The target is bacterial holo-[acyl-carrier-protein] synthase, which attaches phosphopantetheine to acyl carrier protein. The site is a largely helical surface, bordered by strand and loop residues.

Target sequence: MPLGIGIDIIEISRISQAVKKYGQSFLQRVFTDQEIAYCRTAKAFRYPELAVRFAAKEAYAKAVGTGINGRLGWKDIEVTNNRQGQPFLVIKKKLRRHVLLSLSHSREYAVASVYVTK

Starting nanobody: QVQLQESGGGLVQAGGSLTLSCAVSGLTSSIFAMGWFRQAPGKEREFVAAINFITGRTYYTDSVKGRFTISRDNAKNTVFLQMNSLKPEDTAVYYCAAIGFEDGMNLNRLSNYKYWGQGTQVTVSS

A model of the two together, with the target as the first chain:
């Protein structure tokens, strides 16, 4: 498996505006049910957490580039957290221990980096 | 469904400029990006440019970088391809295409695009 690196940065407001404009239509097309549940609050969403998950999907796609033969869709890439809160990627329903993920955000921006070690 | 209609093609001398338009209608919330492809006589359809509707990012094939600009007018549901410094090798039928969230993420992969316009001819004379 080729070594790869991907990074993505996005304005959090792009995600919050898409959710406000399109609601469940946008959410259910981009995010898995588990990602939506993780990011939901009583009346809204943790928009920085949605935005870092969007960026993580983009970063993974960049990291693997043209090395993927089949279709790679938005929901094929899932961010999950272990018991210590550390994020990692599940790709097409399979845990990928050789795909490392780091997430961060400020007030306005969310960033994700993906490193494929093998 | 999504419907796409190109316009703005024509005949232009080398070094000239054209702007192509793609009017987008139907269920536009189902797409996340649009692209332009072109097909010269006797050749396969090839990627030219794309724009991601969520991020606003643009992507270009190497041969058009610096000469072509893809843009979107959100108010009019229209995507444009501004073509400057045109060369005879830019002669082709230009197609706009759209890719949905249910499709693949790779914007330069022709097989990921499910919606296509009918094409508009661009001819660049020397």
């Amino acid at each position: 498996m080729p070594l790869g690196i991907g990074i993505d940065i996005i304005e959090i407001s792009r995600i919050s505006q898409a959710v406000k404009k399109y609601g469940q239509s946008f959410l259910q097309r981009v995010f898995t049910d588990q990602e939506i549940a993780y990011c939901r609050t009583a009346k809204a969403f943790r928009y920085p957490e949605l935005a870092v998950r969007f960026a993580a999907k983009e970063a993974y796609a960049k990291a693997v580039g043209t090395g993927i033969n089949g279709r790679l869709g938005w929901k094929d890439i899932e961010v999950t957290n272990n018991r210590q809160g550390q994020p990692f990627l599940v790709i097409k329903k399979k845990l990928r221990r050789h795909v490392l993920l780091s997430l961060s955000h400020s007030r306005e921006y969310a960033v994700a980096s993906v490193y494929v070690t093998k | 469904q999504v419907q796409l209609q190109e316009s703005g093609g024509g005949l232009v001398q080398a070094g000239g400029s054209l702007t192509l338009s793609c009017a987008v209608s139907g269920l536009t919330s189902s797409i996340f990006a649009m692209g332009w492809f072109r097909q010269a006589p006797g050749k396969e359809r090839e990627f030219v440019a794309a724009i991601n509707f969520i991020t606003g990012r643009t992507y270009y094939t190497d041969s058009v970088k610096g000469r072509f600009t893809i843009s979107r007018d959100n108010a009019k549901n229209t995507v444009f391809l501004q073509m400057n410094s045109l060369k005879p090798e830019d002669t082709a039928v230009y197609y706009c295409a759209a890719i949905g969230f249910e499709d693949g993420m790779n914007l330069n992969r022709l097989s990921n695009y499910k919606y296509w316009g009918q094409g508009t001819q661009v001819t660049v004379s020397s």

Numbering runs sequentially along each chain, without an antibody scheme. All structures and binding changes are computational predictions, unconfirmed by measurement. Each step makes substitutions in the template, the best binder so far.

## Step 1: Gly104Ser

Gly104, in the binder's CDR3 loop, grazes target Arg71 and Leu72. Gly104Ser produces tighter predicted binding than the starting design and enters the template. Serine touches these residues just as lightly, but binder Met105 now packs against target Glu58, suggesting an indirect benefit.

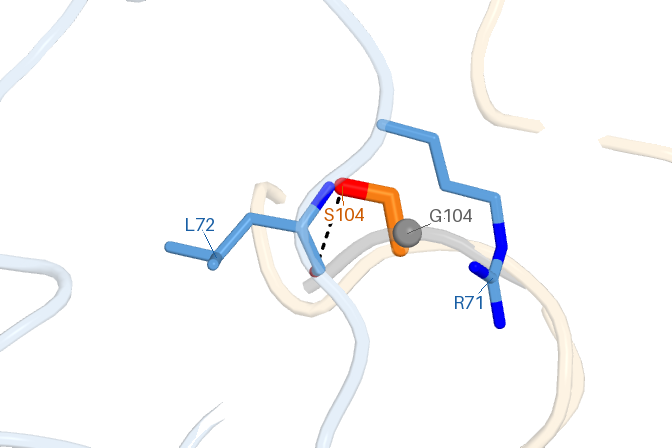
Gly104Ser beside target Arg71 and Leu72, with the old side chain gray, the new one orange and target residues blue. The close-ups each come from a single predicted structure, whose polar contacts are dashed; the discussion ignores those that don't recur across predictions.

## Step 2: Ile54Leu, Glu102Thr

Ile54 in CDR2 rests against target Phe26 and Phe54. Binder Glu102 forms a salt bridge with target Arg29 and a backbone hydrogen bond to Arg71. The substitutions leave a much weaker predicted binder and are dropped. No reliable pose emerges, so altered hydrophobic fit and lost charge are only possible causes.

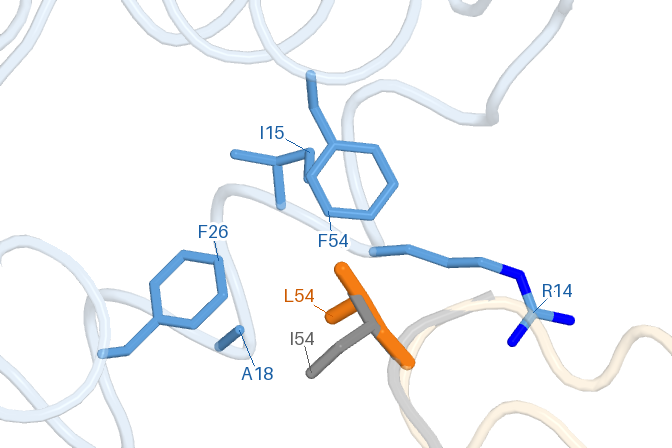
Ile54Leu beside target Phe26 and Phe54.

## Step 3: Leu27Arg, Ser29Arg, Phe32Ile, Arg57Lys

In CDR1, Leu27 brushes target Arg29, Ser29 meets target Tyr22, and Phe32 lies against target Trp74. In CDR2, Arg57 pairs with target Asp8 and bonds to the Ile9 backbone. Once these substitutions are introduced, the modelled interaction weakens sharply, and the template stays. The binder cannot be placed reliably, perhaps because added positive charge suits this basic site poorly.

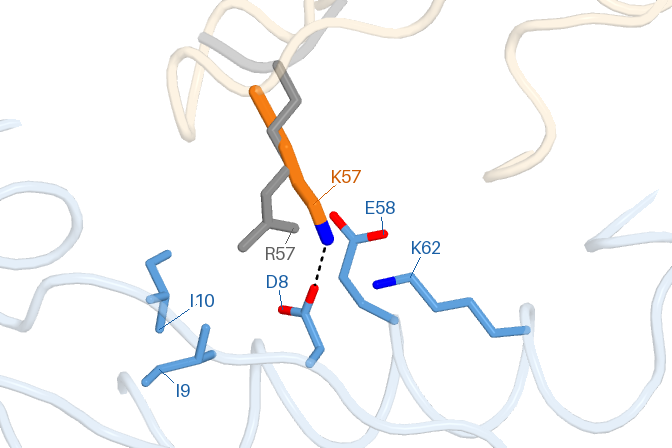
Arg57Lys beside target Asp8, Ile9 and Lys62.

## Step 4: Thr55Ser, Asn106Tyr

Binder Thr55 contacts target Phe54 and bonds through its backbone to Arg14, while binder Asn106 has no lasting partner. The pair produces far looser predicted binding than the template and is discarded. Serine lacks threonine's methyl group, which might cost packing, but there is no dependable pose to show this.

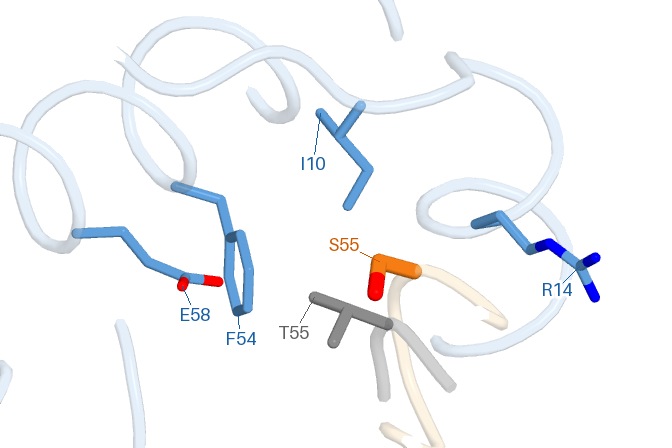
Thr55Ser beside target Arg14 and Phe54.

## Step 5: Asn52Gln, Glu102Gln, Ser104Thr, Met105Gln

Binder Met105 nestles among target Lys57, Glu58, Ala61, Gly73, Trp74 and Ile77. Binder Glu102 pairs with target Arg29, while binder Asn52 and Ser104 make only glancing contacts. These substitutions leave a far weaker predicted binder with no settled pose, and none is kept. A polar amide in methionine's largely nonpolar pocket is one plausible cost.

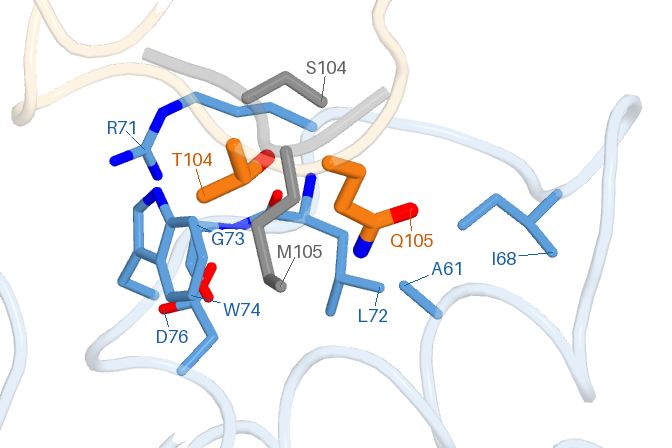
Met105Gln and Ser104Thr, overlaid on the earlier pose, near target Ala61, Leu72 and Trp74.

## Step 6: Phe32Met, Thr55Val, Met105Leu, Arg109Trp

Binder Phe32 and Met105 share target Trp74, Thr55 meets target Phe54, and Arg109 bonds to the target's Ile68 backbone. With these substitutions, the predicted interaction weakens greatly, so the template stands. The binder shifts: Met32 meets target Arg29 instead, Val55 keeps threonine's contacts, and Trp109 lies against target Ile68 and Asn69. Leu105 loses target Glu58, Gly73 and Ile77. Poorer packing around the target's Trp74 may contribute.

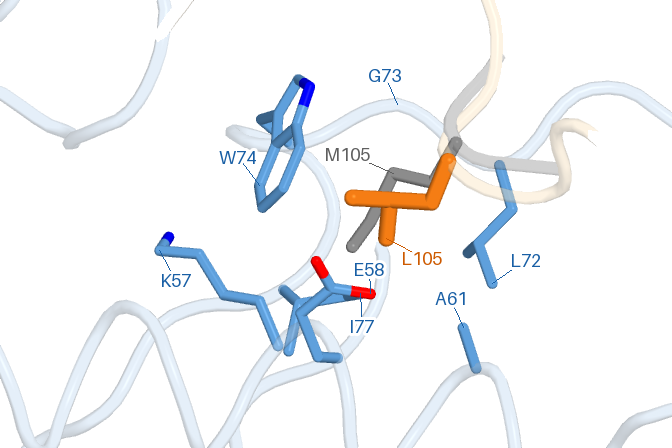
Met105Leu among target Lys57, Ala61, Trp74 and Ile77.

## Step 7: Ser30Glu, Glu102Asp, Met105His, Arg109Val

Binder Ser30 skims target Arg29, Glu102 pairs with that arginine, Met105 fills its pocket, and Arg109 bonds to target Ile68. The set produces much looser computed binding and is dropped. The pose is uncertain, though a shorter acid and a rigid, polar histidine could each fit poorly.

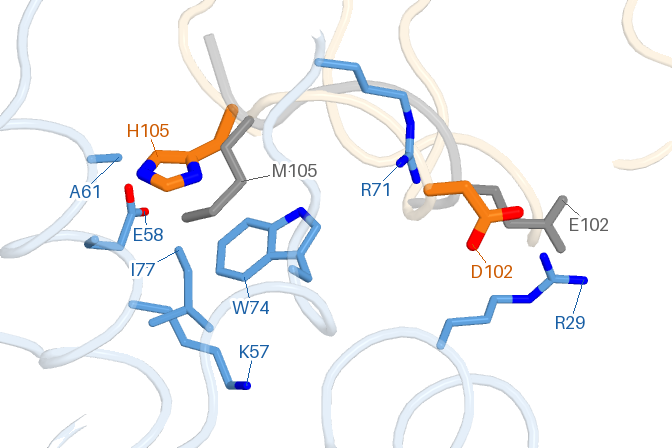
Met105His and Glu102Asp, overlaid on the earlier pose, near target Arg29, Ala61 and Trp74.

## Step 8: Asn106Tyr

Binder Asn106 has no steady contact with the target. Asn106Tyr alone leaves a much weaker predicted binder and is not kept. Tyrosine bonds to the target's Gly65 backbone and touches Gly67, but binder Glu102 and Asp103 lose their backbone bonds to target Arg71, and Met105 loses target Gly73. Accommodating the ring here seems to disturb the rest of CDR3.

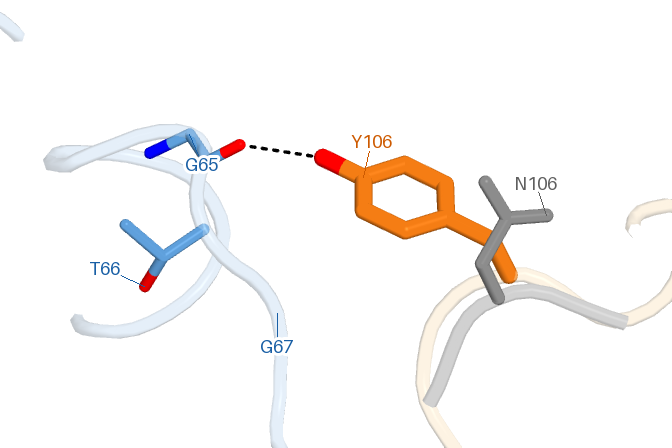
Asn106Tyr near target Gly65 and Gly67, with the old binder overlaid on the new pose.

## Step 9: Asp103Asn, Ser104Asp

The backbone of binder Asp103 bonds to target Arg71, and Ser104 brushes target Arg71 and Leu72. Once both are replaced, the predicted interaction weakens, and the template stays. Asp104 packs more closely and bonds to the target's Leu72 backbone, but Asn103 gives up the bond to target Arg71. That loss, or the cost of desolvating aspartate, may outweigh the gains.

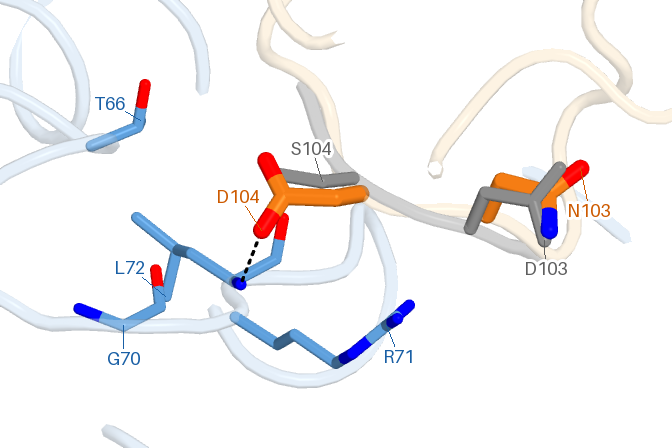
Ser104Asp and Asp103Asn beside target Arg71 and Leu72.

## Step 10: Phe53Leu, Ser104Gly, Asn106Tyr, Leu107Val

Binder Phe53, Asn106 and Leu107 lack steady target contacts, and Ser104 touches only lightly. Together the substitutions produce tighter predicted binding and become the template, undoing step 1.

Tyr106 now packs against target Ala61, Gly65 and Leu72 and bonds to the Ala61 and Gly65 backbones. Binder Leu53 and Val107 still have no regular partners. Since tyrosine alone was harmful, its value appears to depend on context. Flexible glycine or smaller neighbours may let it settle differently, but no single substitution can be credited.

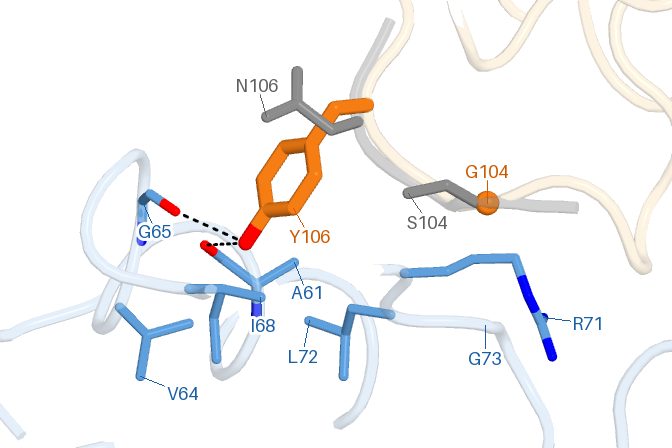
Asn106Tyr and Ser104Gly beside target Ala61, Gly65 and Leu72.

## Step 11: Phe32Ile, Thr55Gln, Arg57Ile, Gly104Arg

Binder Arg57 now pairs with target Asp8 and Glu58. Phe32 meets target Trp74, Thr55 contacts target Ile10, Arg14 and Phe54, and Gly104 skims the loop around target Leu72. The substitutions leave a far weaker predicted binder and are discarded. No trustworthy pose remains, possibly because salt bridges are removed and larger residues crowd the interface.

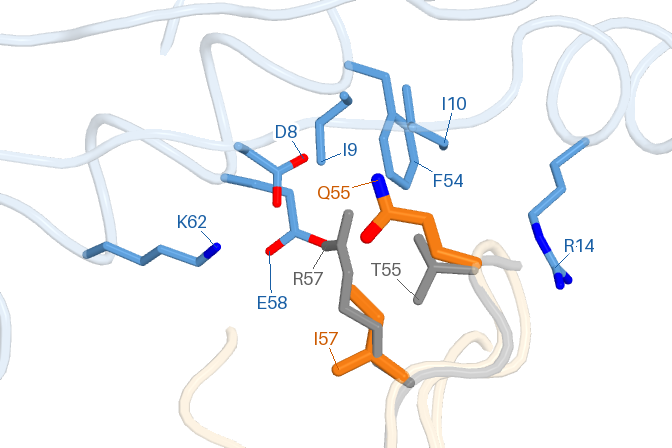
Thr55Gln and Arg57Ile, overlaid on the earlier pose, near target Asp8, Phe54 and Glu58.

## Step 12: Ile54Tyr, Met105Ile

Binder Ile54 lies against target Phe26 and Phe54, while Met105 reaches across its pocket to target Ile77. Once this pair is introduced, the predicted interaction strengthens, and both are carried forward.

Tyr54 packs against target Tyr22 and Phe26. Ile105 retains target Lys57, Ala61, Leu72 and Trp74 but loses Gly73 and Ile77. Binder Ser29 and Gly56 gain hydrogen bonds to target Arg29 and Arg14, respectively. Aromatic packing and these bonds may explain the gain, though neither substitution is tested alone.

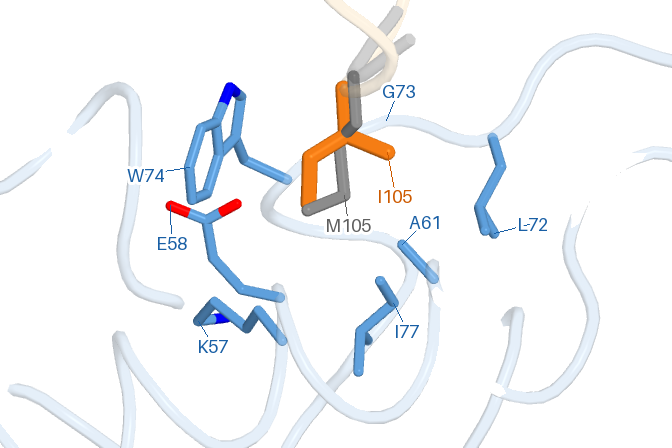
Met105Ile among target Lys57, Ala61, Leu72 and Trp74.

## Step 13: Tyr59Trp, Glu102Asp

Binder Tyr59 packs against and hydrogen-bonds to target Glu58, and the Glu102 backbone bonds to target Arg71. The pair produces looser predicted binding than the template and is dropped. Each new residue merely grazes its partner, and binder Phe101 loses target Trp74. The missing hydroxyl and the shorter acid may both matter.

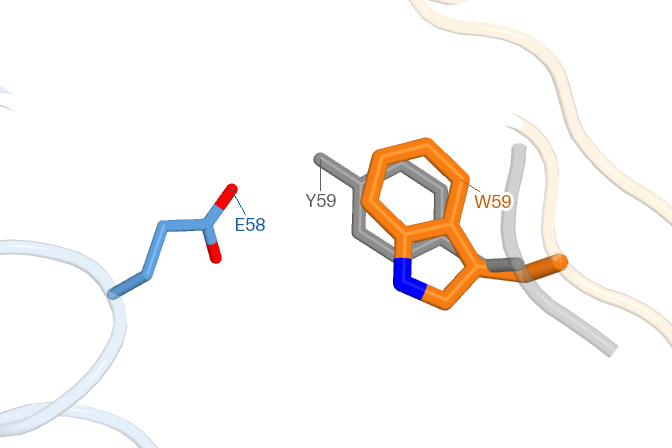
Tyr59Trp beside target Glu58.

## Step 14: Thr55Gln

Binder Thr55 sits against target Phe26 and Phe54, its backbone bonded to Arg14. Thr55Gln leaves a much weaker predicted binder, so threonine stays. Glutamine bonds to target Asp8 instead and the binder shifts, separating Tyr54 from target Tyr22 and breaking the Gly56 bond to target Arg14. A long polar side chain probably fits this aromatic patch badly.

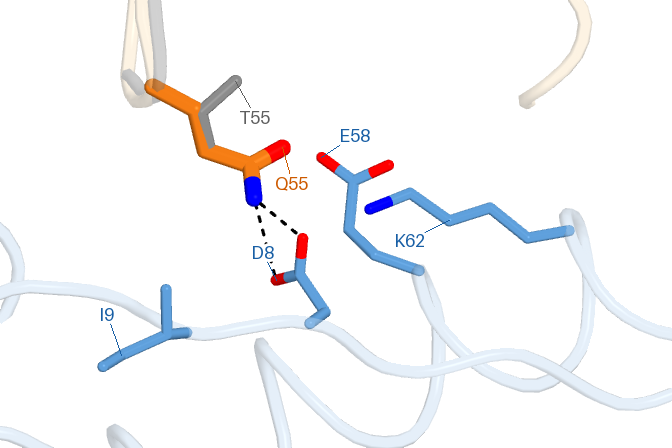
Thr55Gln near target Asp8 and Glu58, with the old binder overlaid on the new pose.

## Step 15: Tyr106Leu

Binder Tyr106 bonds to the target's Ala61 and Gly65 backbones and touches Leu72. With Tyr106Leu, the predicted interaction persists essentially unaltered, and the template keeps tyrosine. Leucine packs against target Ala61 and Lys62. Hydrogen bonds are lost here and elsewhere, but binder Phe101 gains a backbone bond to target Trp74 and binder Ile105 packs more widely, which may compensate.

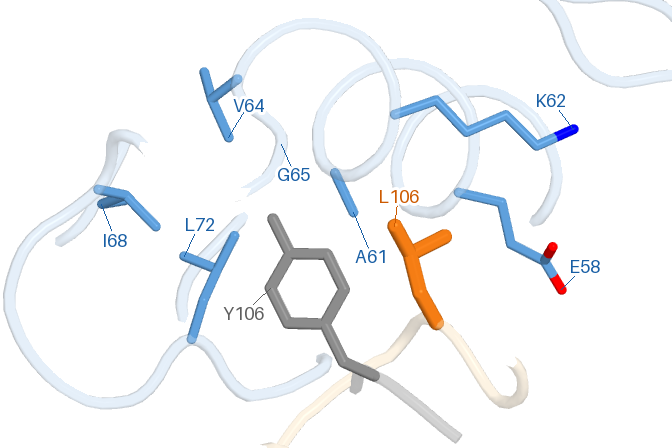
Tyr106Leu beside target Ala61, Lys62 and Gly65.

## Step 16: Ser30Thr, Arg57Gln, Tyr106Trp, Arg109Asp

Binder Ser30 brushes target Arg29, Arg57 pairs with target Asp8 and Glu58, and Tyr106 and Arg109 bond to the target's Gly65 backbone. The set produces far looser predicted binding and is not kept. Thr30 has no steady partner, while Gln57, Trp106 and Asp109 offer only packing. Lost salt bridges and hydrogen bonds are a likely cause.

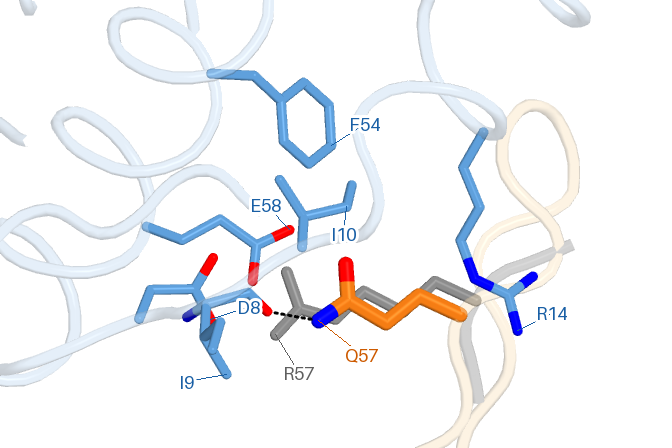
Arg57Gln beside target Asp8, Ile10 and Glu58.

## Step 17: Arg57Tyr, Gly104Gln

Binder Arg57 engages target Asp8, Ile9, Ile10 and Glu58, while Gly104 skims target Arg71 through Trp74. The substitutions leave a far weaker predicted binder without a reliable pose, and the template stands. Tyrosine cannot replace arginine's charge, and glutamine may crowd the target loop.

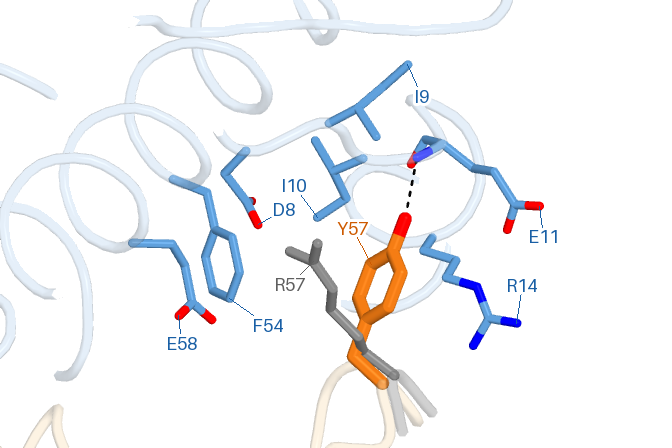
Arg57Tyr beside target Asp8, Ile9 and Glu58.

## What the predictions favor

The best design comes from step 12 and is predicted to bind far better than the start, with a confidently modelled interface. It carries Phe53Leu, Ile54Tyr, Met105Ile, Asn106Tyr and Leu107Val.

Final sequence: QVQLQESGGGLVQAGGSLTLSCAVSGLTSSIFAMGWFRQAPGKEREFVAAINLYTGRTYYTDSVKGRFTISRDNAKNTVFLQMNSLKPEDTAVYYCAAIGFEDGIYVNRLSNYKYWGQGTQVTVSS

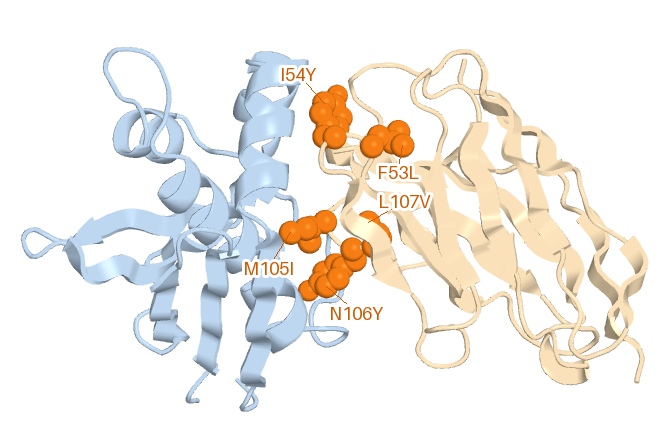
The final complex, with the target pale blue, the binder pale orange and side chains changed from the start as orange spheres.

In CDR2, the predictions favor aromatic Tyr54 and compact Thr55 against the target's Tyr22, Phe26 and Phe54 patch. They also favor positive Arg57 facing target Asp8 and Glu58, with binder Tyr59 hydrogen-bonding to that glutamate. Every variant lacking Arg57 fares much worse, although each carries other substitutions too.

Around target Trp74, the favored binder residues are hydrophobic: Phe32, Phe101, and isoleucine or methionine at 105. Binder position 104 does best small, as glycine or serine, and 102 as glutamate. Tyrosine and leucine serve about equally at 106 in the final design, but tyrosine's value depends on the surrounding residues.

The clearest thing to avoid is glutamine at binder position 55. Combined substitutions also argue, less directly, against polar residues at 105, bulk at 104, and giving up the bond from Arg109 to the target's loop backbone.